# Shaping a minibinder for an IS200/IS605 transposase

A tyrosine on one of the target's helices marks this binding site, along with the histidines and hydrophobic side chains of the neighboring strands. The target is an IS200/IS605 family transposase from Luteolibacter sp. LG18, and the sequence shown may be one domain of it. All structures and binding outcomes here are computational estimates, and none has been measured.

Target sequence: MPSTFSALYVHVIFSTKDRLPLIQSRWRERLHSHLGAVLKEREVIPIAIGGVADHVHILMRLKAVHAPAVVVRELKAVSSKWIRKERFEPLFGWQEGYGAFSVSPTNVDAVRAYIANQEDHHRKRTAEEEFRDFLKKIGADPEP

The starting binder, 63 residues long: DKEEKQMKKLAKEATKQVFKKHNLSPETKKKILKEAKKTDFGDLVEFDEFLLFLMDIIAKNRQ

Co-folded model of the target and the binder:
Amino acid sequence: MPSTFSALYVHVIFSTKDRLPLIQSRWRERLHSHLGAVLKEREVIPIAIGGVADHVHILMRLKAVHAPAVVVRELKAVSSKWIRKERFEPLFGWQEGYGAFSVSPTNVDAVRAYIANQEDHHRKRTAEEEFRDFLKKIGADPEP
Amino acid sequence: DKEEKQMKKLAKEATKQVFKKHNLSPETKKKILKEAKKTDFGDLVEFDEFLLFLMDIIAKNRQ
């Protein structure tokens, strides 16, 4: 008898090619909604989706028949095509590879909160990095 | 402090899964533990970078 099928929670992480900050804030929420829709079409429950300019986090609930590798491959393929069709970023690409971590039911709320706070926590750091990159550009760095 | 303790627990669990699920060399395990030791898990940006570090290790571990 199966004993844990209803508790398959996976925290997935993947990033843009070379960690380039390609996912601009003006369409980022549309990307996250798109990823959620792709998951729902495959009977995967998206519990939380978040991220910043160079990566996404997804907390999802899987059925026993789902393989995380297959789900992630489909997310990447479909979203890449969608990003190109919408013309959001002509240079868009996902980095090969992903992280997938099983999440116990008792930790679901903590992971959900972490994902929901991605933009708040990265906003301060991203602003500092952007300012630092601007200073490098002024200091004659030919490729910002 | 309560959030930091919870994030440390999450990082520990992620690391255990990587160790169990992947056949990592002793050198790679040591590298992961060293990275974990220097990470301030009370800083969620550093926690995020730790998970991305694990992702990178997993992606490259075909040895």

The binder meets the target with its first and third helices. Helix 1 runs past the target's Phe101, Ser102 and Asn107, while helix 3 faces its Ile13, His55, His57 and Tyr114. Each step mutates the template, meaning the best design so far, and is compared with it.

## Glutamate 13 to arginine, aspartate 48 to glutamate

Do these two mutations sacrifice binding strength? Yes, the predicted loss is large, and the template stays.

In helix 1, the binder's Glu13 hydrogen-bonds to the target's Asn107. In helix 3, its Asp48 hydrogen-bonds to the target's His55, His57, Tyr114 and His122. The variant cannot be placed reliably, so its contacts are unknown. Glutamate keeps the charge but is one carbon longer and may overshoot this polar cluster, although the arginine could also be responsible.

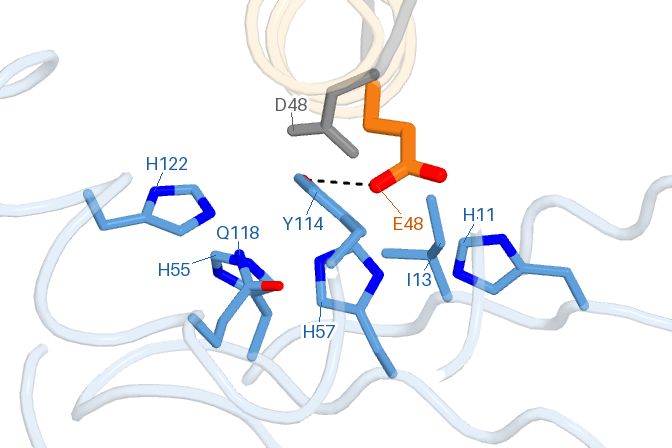
Aspartate 48 to glutamate near the target's His55, His57, Tyr114 and His122, with the old side chain gray, the new one orange and target residues blue. Here and below, any dashes link polar atoms that lie close in one sampled model; the discussion ignores those that don't recur across predictions.

## Leucine 10 to lysine, valine 45 to asparagine

How does this pair alter the interaction with the target? It is predicted to diminish it, so neither mutation is kept.

The binder's Leu10, in helix 1, rests against the target's Asn107 and Val111. Its Val45, in helix 3, lies against the target's His121, His122 and Arg125. The variant's position on the target is uncertain, but trading both nonpolar side chains for polar ones plausibly makes them harder to bury.

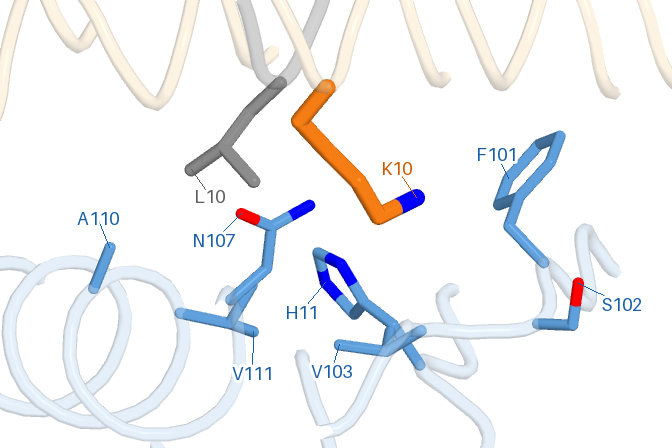
Leucine 10 to lysine beside the target's Asn107, Ala110 and Val111.

## Threonine 15 to isoleucine, isoleucine 58 to methionine

How does this variant stack up against the template? It comes out ahead in predicted binding and becomes the new template.

The binder's Ile58, in helix 3, only grazes the target's Tyr98. The longer, more flexible methionine lies along the target's Gly99, Ala100 and Phe101, and the binder's Arg62 gains a hydrogen bond to the backbone of that Tyr98. Position 15, in helix 1, has no lasting target contact before or after. Better coverage of the strand is the likely explanation, though the mutations are not tested separately.

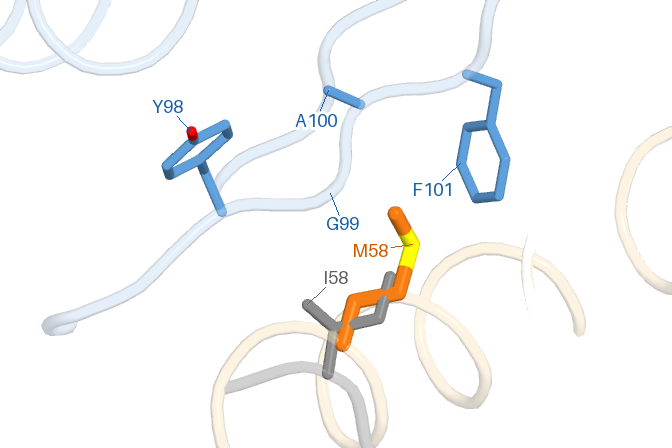
Isoleucine 58 to methionine alongside the target's Tyr98, Gly99, Ala100 and Phe101.

## Glutamate 13 to aspartate, valine 45 to alanine

Does shortening both side chains cost binding strength? No, predicted strength is about preserved, and the template is unchanged.

Binder residue 13 only brushes the target's Asn107 as either acid. Ala45 keeps contact with the target's His122 but gives up His121 and Arg125. The binder's Asp48 loses its hydrogen bond to that His122, while its Leu51 gains contact with the target's Phe101. The losses may be minor, or offset by that gain.

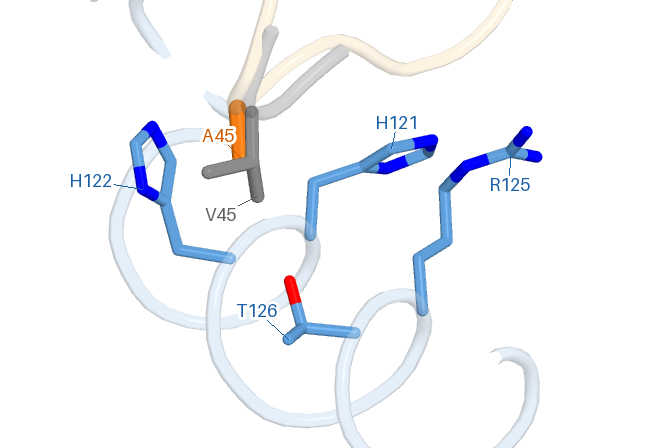
Valine 45 to alanine near the target's His121, His122 and Arg125.

## Glutamate 13 to aspartate, glutamate 46 to glutamine

What do these mutations do to the interaction? They leave it essentially unaltered in the prediction and are not carried forward.

This time the binder's Asp13 hydrogen-bonds to the target's Asn107, which the glutamate only skims. In helix 3, Glu46 has no stable partner on the target, and the neutral Gln46 just reaches the target's Arg125. Such polar contacts probably add little because water competes for them.

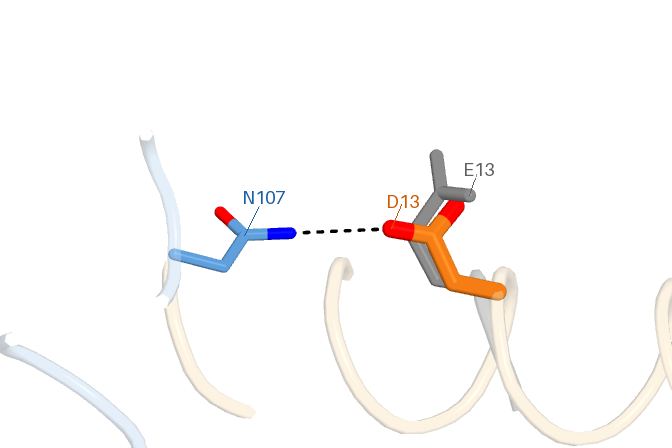
Glutamate 13 to aspartate next to the target's Asn107.

## Glutamine 17 to serine, leucine 52 to lysine

Where does this variant stand against the template? It falls behind in predicted binding and is dropped.

In helix 1, the binder's Gln17 lies against the target's Phe101 and Ser102 and hydrogen-bonds to the Ser102 backbone. Serine keeps that bond and the Phe101 contact but covers less surface. In helix 3, Leu52 touches the target's Ile13 and His55. Lysine leaves Ile13 and forms a salt bridge with the target's Asp54, but brings its positive charge close to the target's Arg19.

The binder also loses the salt bridge from its Glu49 to that Arg19, and the hydrogen bond from its Arg62. Repulsion may contribute, and new helix 1 contacts with the target's Val103, Ser104 and Ala110 apparently do not compensate.

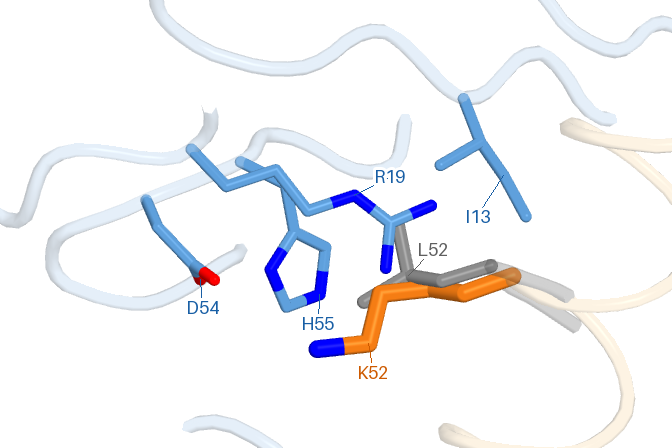
Leucine 52 to lysine among the target's Ile13, Arg19, Asp54 and His55.

## Lysine 21 to phenylalanine, aspartate 43 to proline

Is binding strength sacrificed here? Yes, by a wide predicted margin, so the template holds.

The binder's Lys21, in helix 1, lightly touches the target's Ser102, and its Asp43, in the loop before helix 3, forms a salt bridge with the target's Arg125. Neither replacement holds a target contact, though the binder's Gln17 adds a hydrogen bond to Ser102. These small changes hardly explain so large a drop. Proline might distort the approach to helix 3.

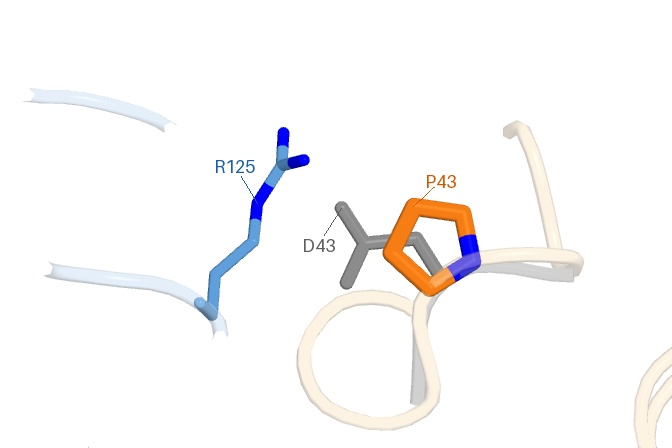
Aspartate 43 to proline near the target's Arg125.

## Alanine 14 to glycine, leucine 51 to tryptophan

How is the interaction affected by these mutations? It is greatly diminished in the prediction, and both are discarded.

The binder's Ala14, in helix 1, sits against the target's Phe101, which glycine scarcely reaches. Its Leu51, in helix 3, contacts the target's Tyr114, whereas tryptophan contacts Ile13 and Phe101. The binder's Met55 loses its own contact with that Ile13. The bulky ring may crowd the center of the interface, and glycine may loosen helix 1.

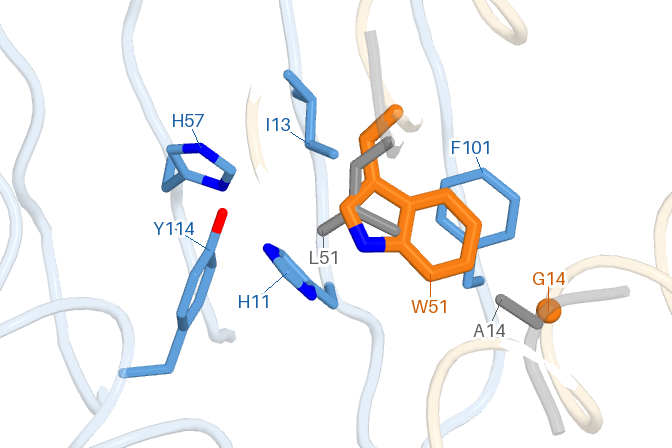
Leucine 51 to tryptophan and alanine 14 to glycine, with the target's Ile13, Phe101 and Tyr114.

## Glutamine 17 to isoleucine, leucine 52 to phenylalanine

How does this variant compare with the template? It is far behind in predicted binding and is set aside.

No dependable binding arrangement emerges. Isoleucine's side chain cannot make the hydrogen bond that the binder's Gln17 offers the target's Ser102 backbone. A rigid phenyl ring may also fit poorly where the binder's Leu52 meets the target's Ile13 and His55. Either could account for the drop.

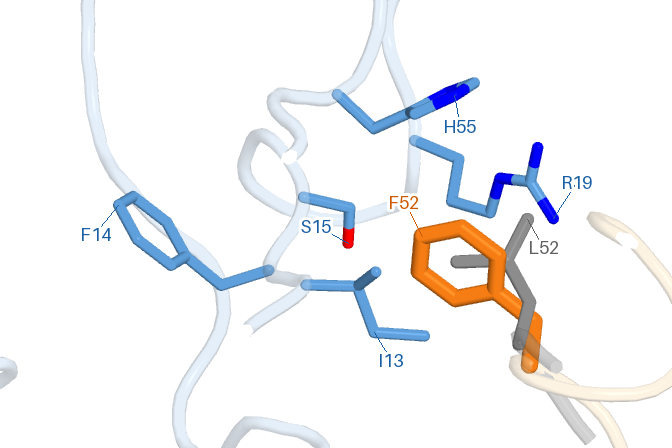
Leucine 52 to phenylalanine near the target's Ile13, Arg19 and His55.

## Alanine 14 to isoleucine, valine 45 to methionine

Do these larger side chains give up binding strength? No, predicted strength stays about the same, and so does the template.

The binder's Ile14 still meets the target's Phe101, and its Met45 keeps the target's His122 and Arg125 while leaving His121. Elsewhere, the binder's Val18, Leu44 and Asp48 gain contacts with the target's Phe101, Asn117 and Gln118, respectively. Its Met55 loses contact with the target's Ile13, and its Arg62 loses the backbone hydrogen bond. Gains and losses seem to cancel.

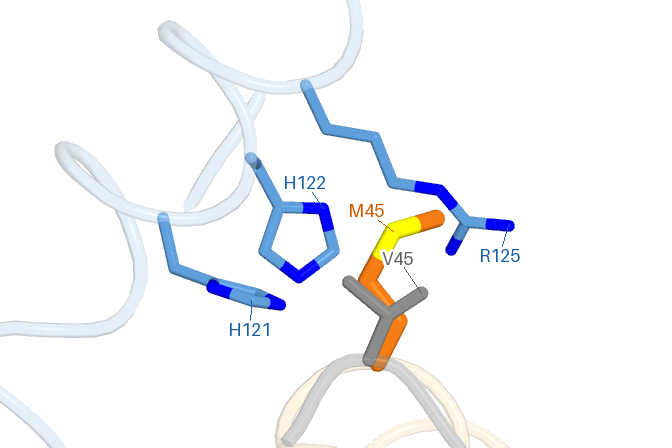
Valine 45 to methionine beside the target's His121, His122 and Arg125.

## Aspartate 43 to leucine, leucine 51 to lysine

How do these mutations change the interaction? They are predicted to weaken it sharply and are not kept.

The variant has no trustworthy placement on the target. Leucine cannot form the salt bridge between the binder's Asp43 and the target's Arg125. Lysine puts a charge where the binder's Leu51 rests against the target's Tyr114, and burying that charge is plausibly the larger cost.

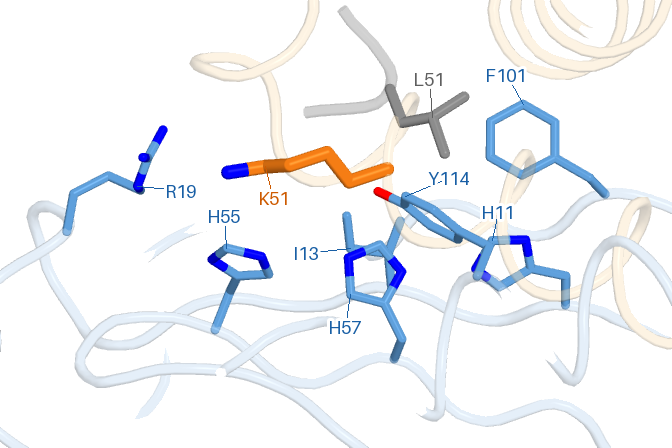
Leucine 51 to lysine near the target's Ile13, Phe101 and Tyr114, with the variant laid onto the earlier design's pose.

## Aspartate 43 to arginine, leucine 52 to methionine

How does this pair fare against the template? It moves ahead in predicted binding, and both mutations enter the template.

The binder's Met52 lies against the target's Arg19 and His55, where leucine touches Ile13 and His55. Its Asp48 gains a hydrogen bond to the target's Gln118. Meanwhile, Arg43 replaces the salt bridge to the target's Arg125 with a nearby like charge, so that bridge appears dispensable. A flexible, uncharged methionine may suit the long side chain of Arg19, but this step does not isolate its effect.

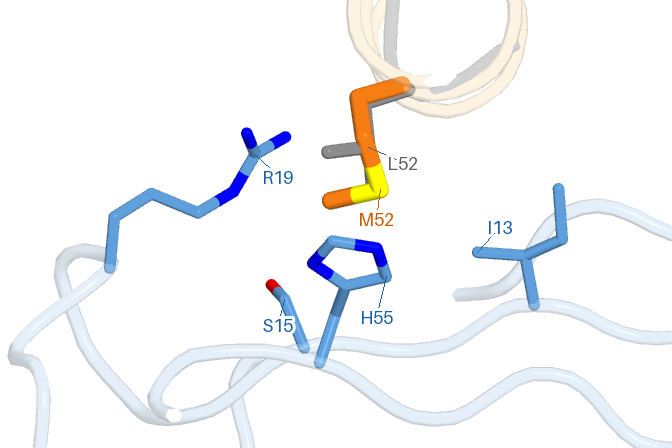
Leucine 52 to methionine among the target's Ile13, Ser15, Arg19 and His55.

## Glutamate 13 to methionine, valine 45 to alanine

Does this combination sacrifice binding strength? No, the prediction is roughly level, and the template is retained.

The binder's Met13 skims the target's Ser104 and Asn107, much as glutamate skims Asn107. Val45 now rests only on the target's His122, and alanine makes just glancing contact with His121 and His122. The binder's Met58 picks up contact with the target's Ala100. Both mutated positions seem peripheral.

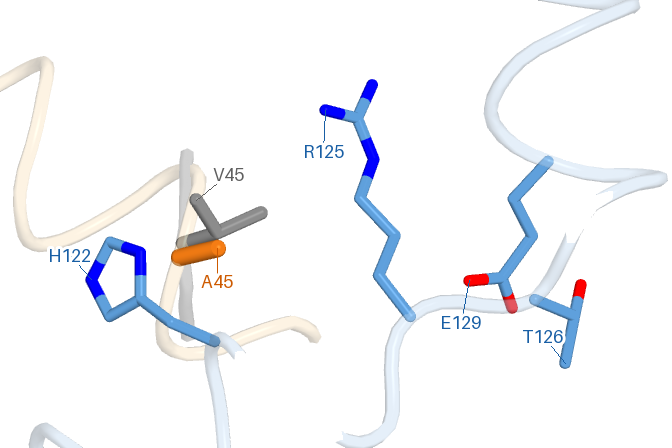
Valine 45 to alanine near the target's His122 and Arg125.

## Aspartate 48 to glutamate, methionine 52 to leucine

What happens to the interaction with these mutations? It is severely diminished in the prediction, so the template stands.

The binder's Asp48 hydrogen-bonds to the target's His55, His57, Tyr114, Gln118 and His122, and its Met52 covers the target's Arg19 and His55. The variant cannot be positioned with confidence. Leucine 52 is compatible with a defined complex in earlier templates, whereas both Glu48 variants lack one. This suggests that the polar cluster needs aspartate's shorter reach.

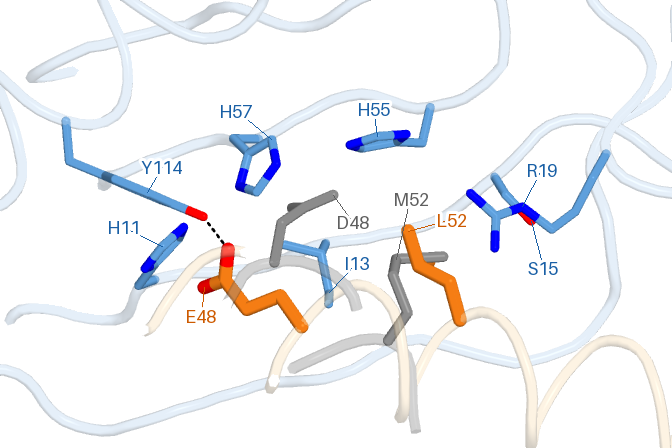
Aspartate 48 to glutamate and methionine 52 to leucine, with the target's Arg19, His55, His57 and Tyr114.

## Glutamine 17 to methionine, arginine 43 to aspartate

Where does this variant rank beside the template? It is far behind in predicted binding and goes no further.

The binder's Met17 keeps contact with the target's Phe101 but loses Ser102, including the backbone hydrogen bond. Asp43 removes the like charge near the target's Arg125 without restoring the salt bridge, and the binder's Met55 loses contact with the target's Phe14. Since earlier templates carry Asp43, the missing glutamine amide is the likelier cause.

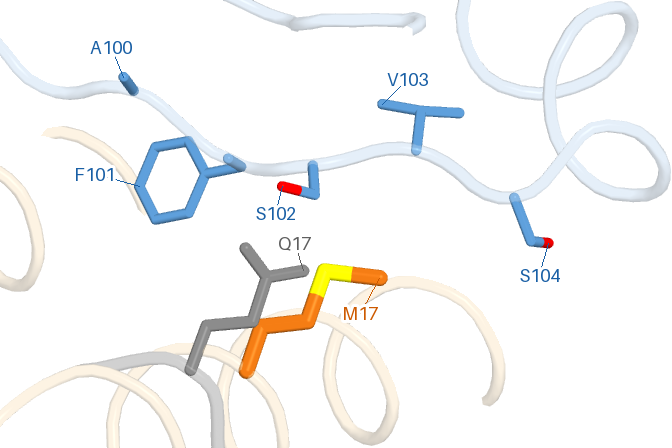
Glutamine 17 to methionine beside the target's Phe101 and Ser102.

## Leucine 44 to isoleucine, methionine 52 to leucine

Do these hydrophobic swaps cost binding strength? Yes, predicted strength falls, and neither is adopted.

In helix 3, the binder's Leu44 touches the target's His121, and isoleucine adds Tyr114 and Asn117. The binder's Met7 also reaches that tyrosine. Leu52, however, trades the target's Arg19 for Ile13, while the binder's Leu51 loses its contact with Ile13. This reshuffling may outweigh the added contacts, though isoleucine's branched shape could also suit the helix less well.

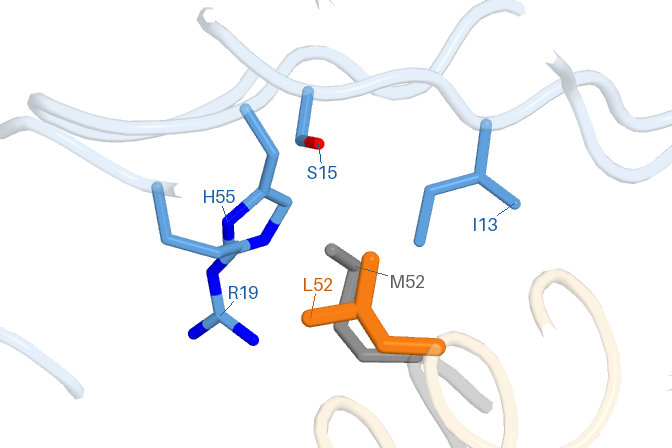
Methionine 52 to leucine near the target's Ile13, Arg19 and His55.

## Histidine 22 to phenylalanine, valine 45 to alanine

How does this pair alter the interaction? It is predicted to enhance it, and the variant becomes the template.

Binder residue 22, in the loop after helix 1, has no persistent target contact in either form, and Ala45 gives up valine's contact with the target's His122. The contacts therefore do not explain the gain. Earlier Ala45 variants come out level, which hints that phenylalanine helps, perhaps by steadying the binder's own fold.

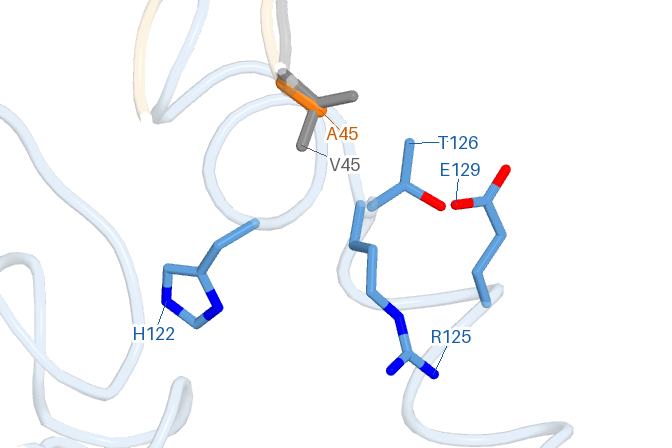
Valine 45 to alanine, with the target's His122, Arg125, Thr126 and Glu129.

## Glutamate 49 to aspartate, methionine 52 to leucine

How does this variant stack up against the template? It trails in predicted binding, and the template is kept.

In helix 3, the binder's Glu49 forms a salt bridge with the target's Arg19, whereas the shorter aspartate pairs with the target's Arg125. Leu52 touches the target's Ile13, Arg19 and His55, but the binder's Leu51 again loses Ile13, and its Asp48 loses the hydrogen bond to the target's Gln118. Every return to Leu52 fares worse, which supports methionine here, although each comes with another mutation.

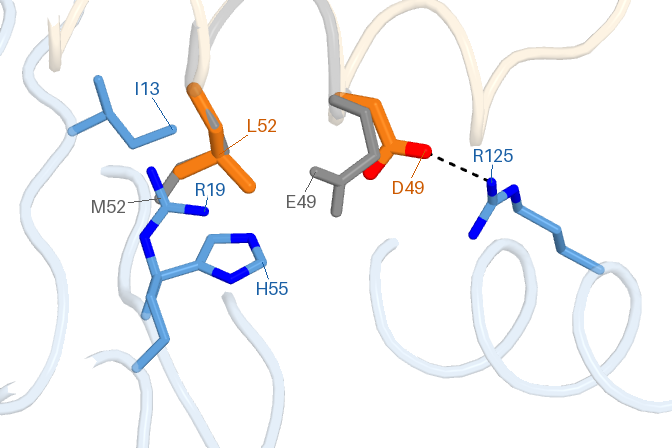
Methionine 52 to leucine and glutamate 49 to aspartate near the target's Ile13, Arg19, His55 and Arg125, with the old binder laid onto the new pose.

## The resulting design

The best design carries threonine 15 to isoleucine, histidine 22 to phenylalanine, aspartate 43 to arginine, valine 45 to alanine, leucine 52 to methionine and isoleucine 58 to methionine. It is predicted to bind far better than the starting binder, with a confidently modelled interface.

Final sequence: DKEEKQMKKLAKEAIKQVFKKFNLSPETKKKILKEAKKTDFGRLAEFDEFLMFLMDIMAKNRQ

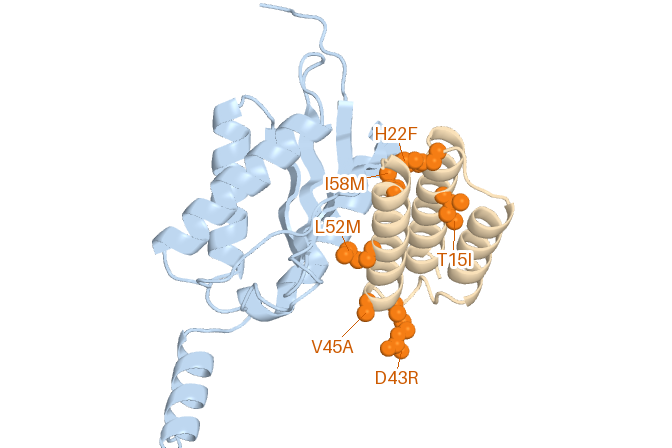
The whole final complex, with the target pale blue, the binder pale orange and the side chains that differ from the start as orange spheres.

## What does this target want from a binder?

The predictions favor two polar anchors on the binder: a short aspartate at 48 for the target's His55, His57, Tyr114 and Gln118, and a glutamine at 17 for the target's Ser102 backbone. The binder's Glu49 supports them by pairing with the target's Arg19, as does its Arg62 by bonding to the target's Tyr98 backbone.

Around these, the predictions favor nonpolar side chains. The binder's Leu10 covers the target's Val111, its Phe47 and Leu51 meet the target's Tyr114, and its Ala14 and Leu54 meet the target's Phe101. Flexible methionines suit binder position 52, against the target's Arg19 and His55, and positions 55 and 58, along the target's stretch from Tyr98 to Phe101. Binder positions 13 and 45 accept several replacements, and a salt bridge from 43 appears unnecessary.

Because the mutations come in pairs, the cautions remain inferences. The predictions disfavor lengthening the binder's Asp48, replacing its Gln17, and placing lysine at 10, 51 or 52. They also disfavor bulky rings at 51 or 52, glycine at 14 and proline at 43.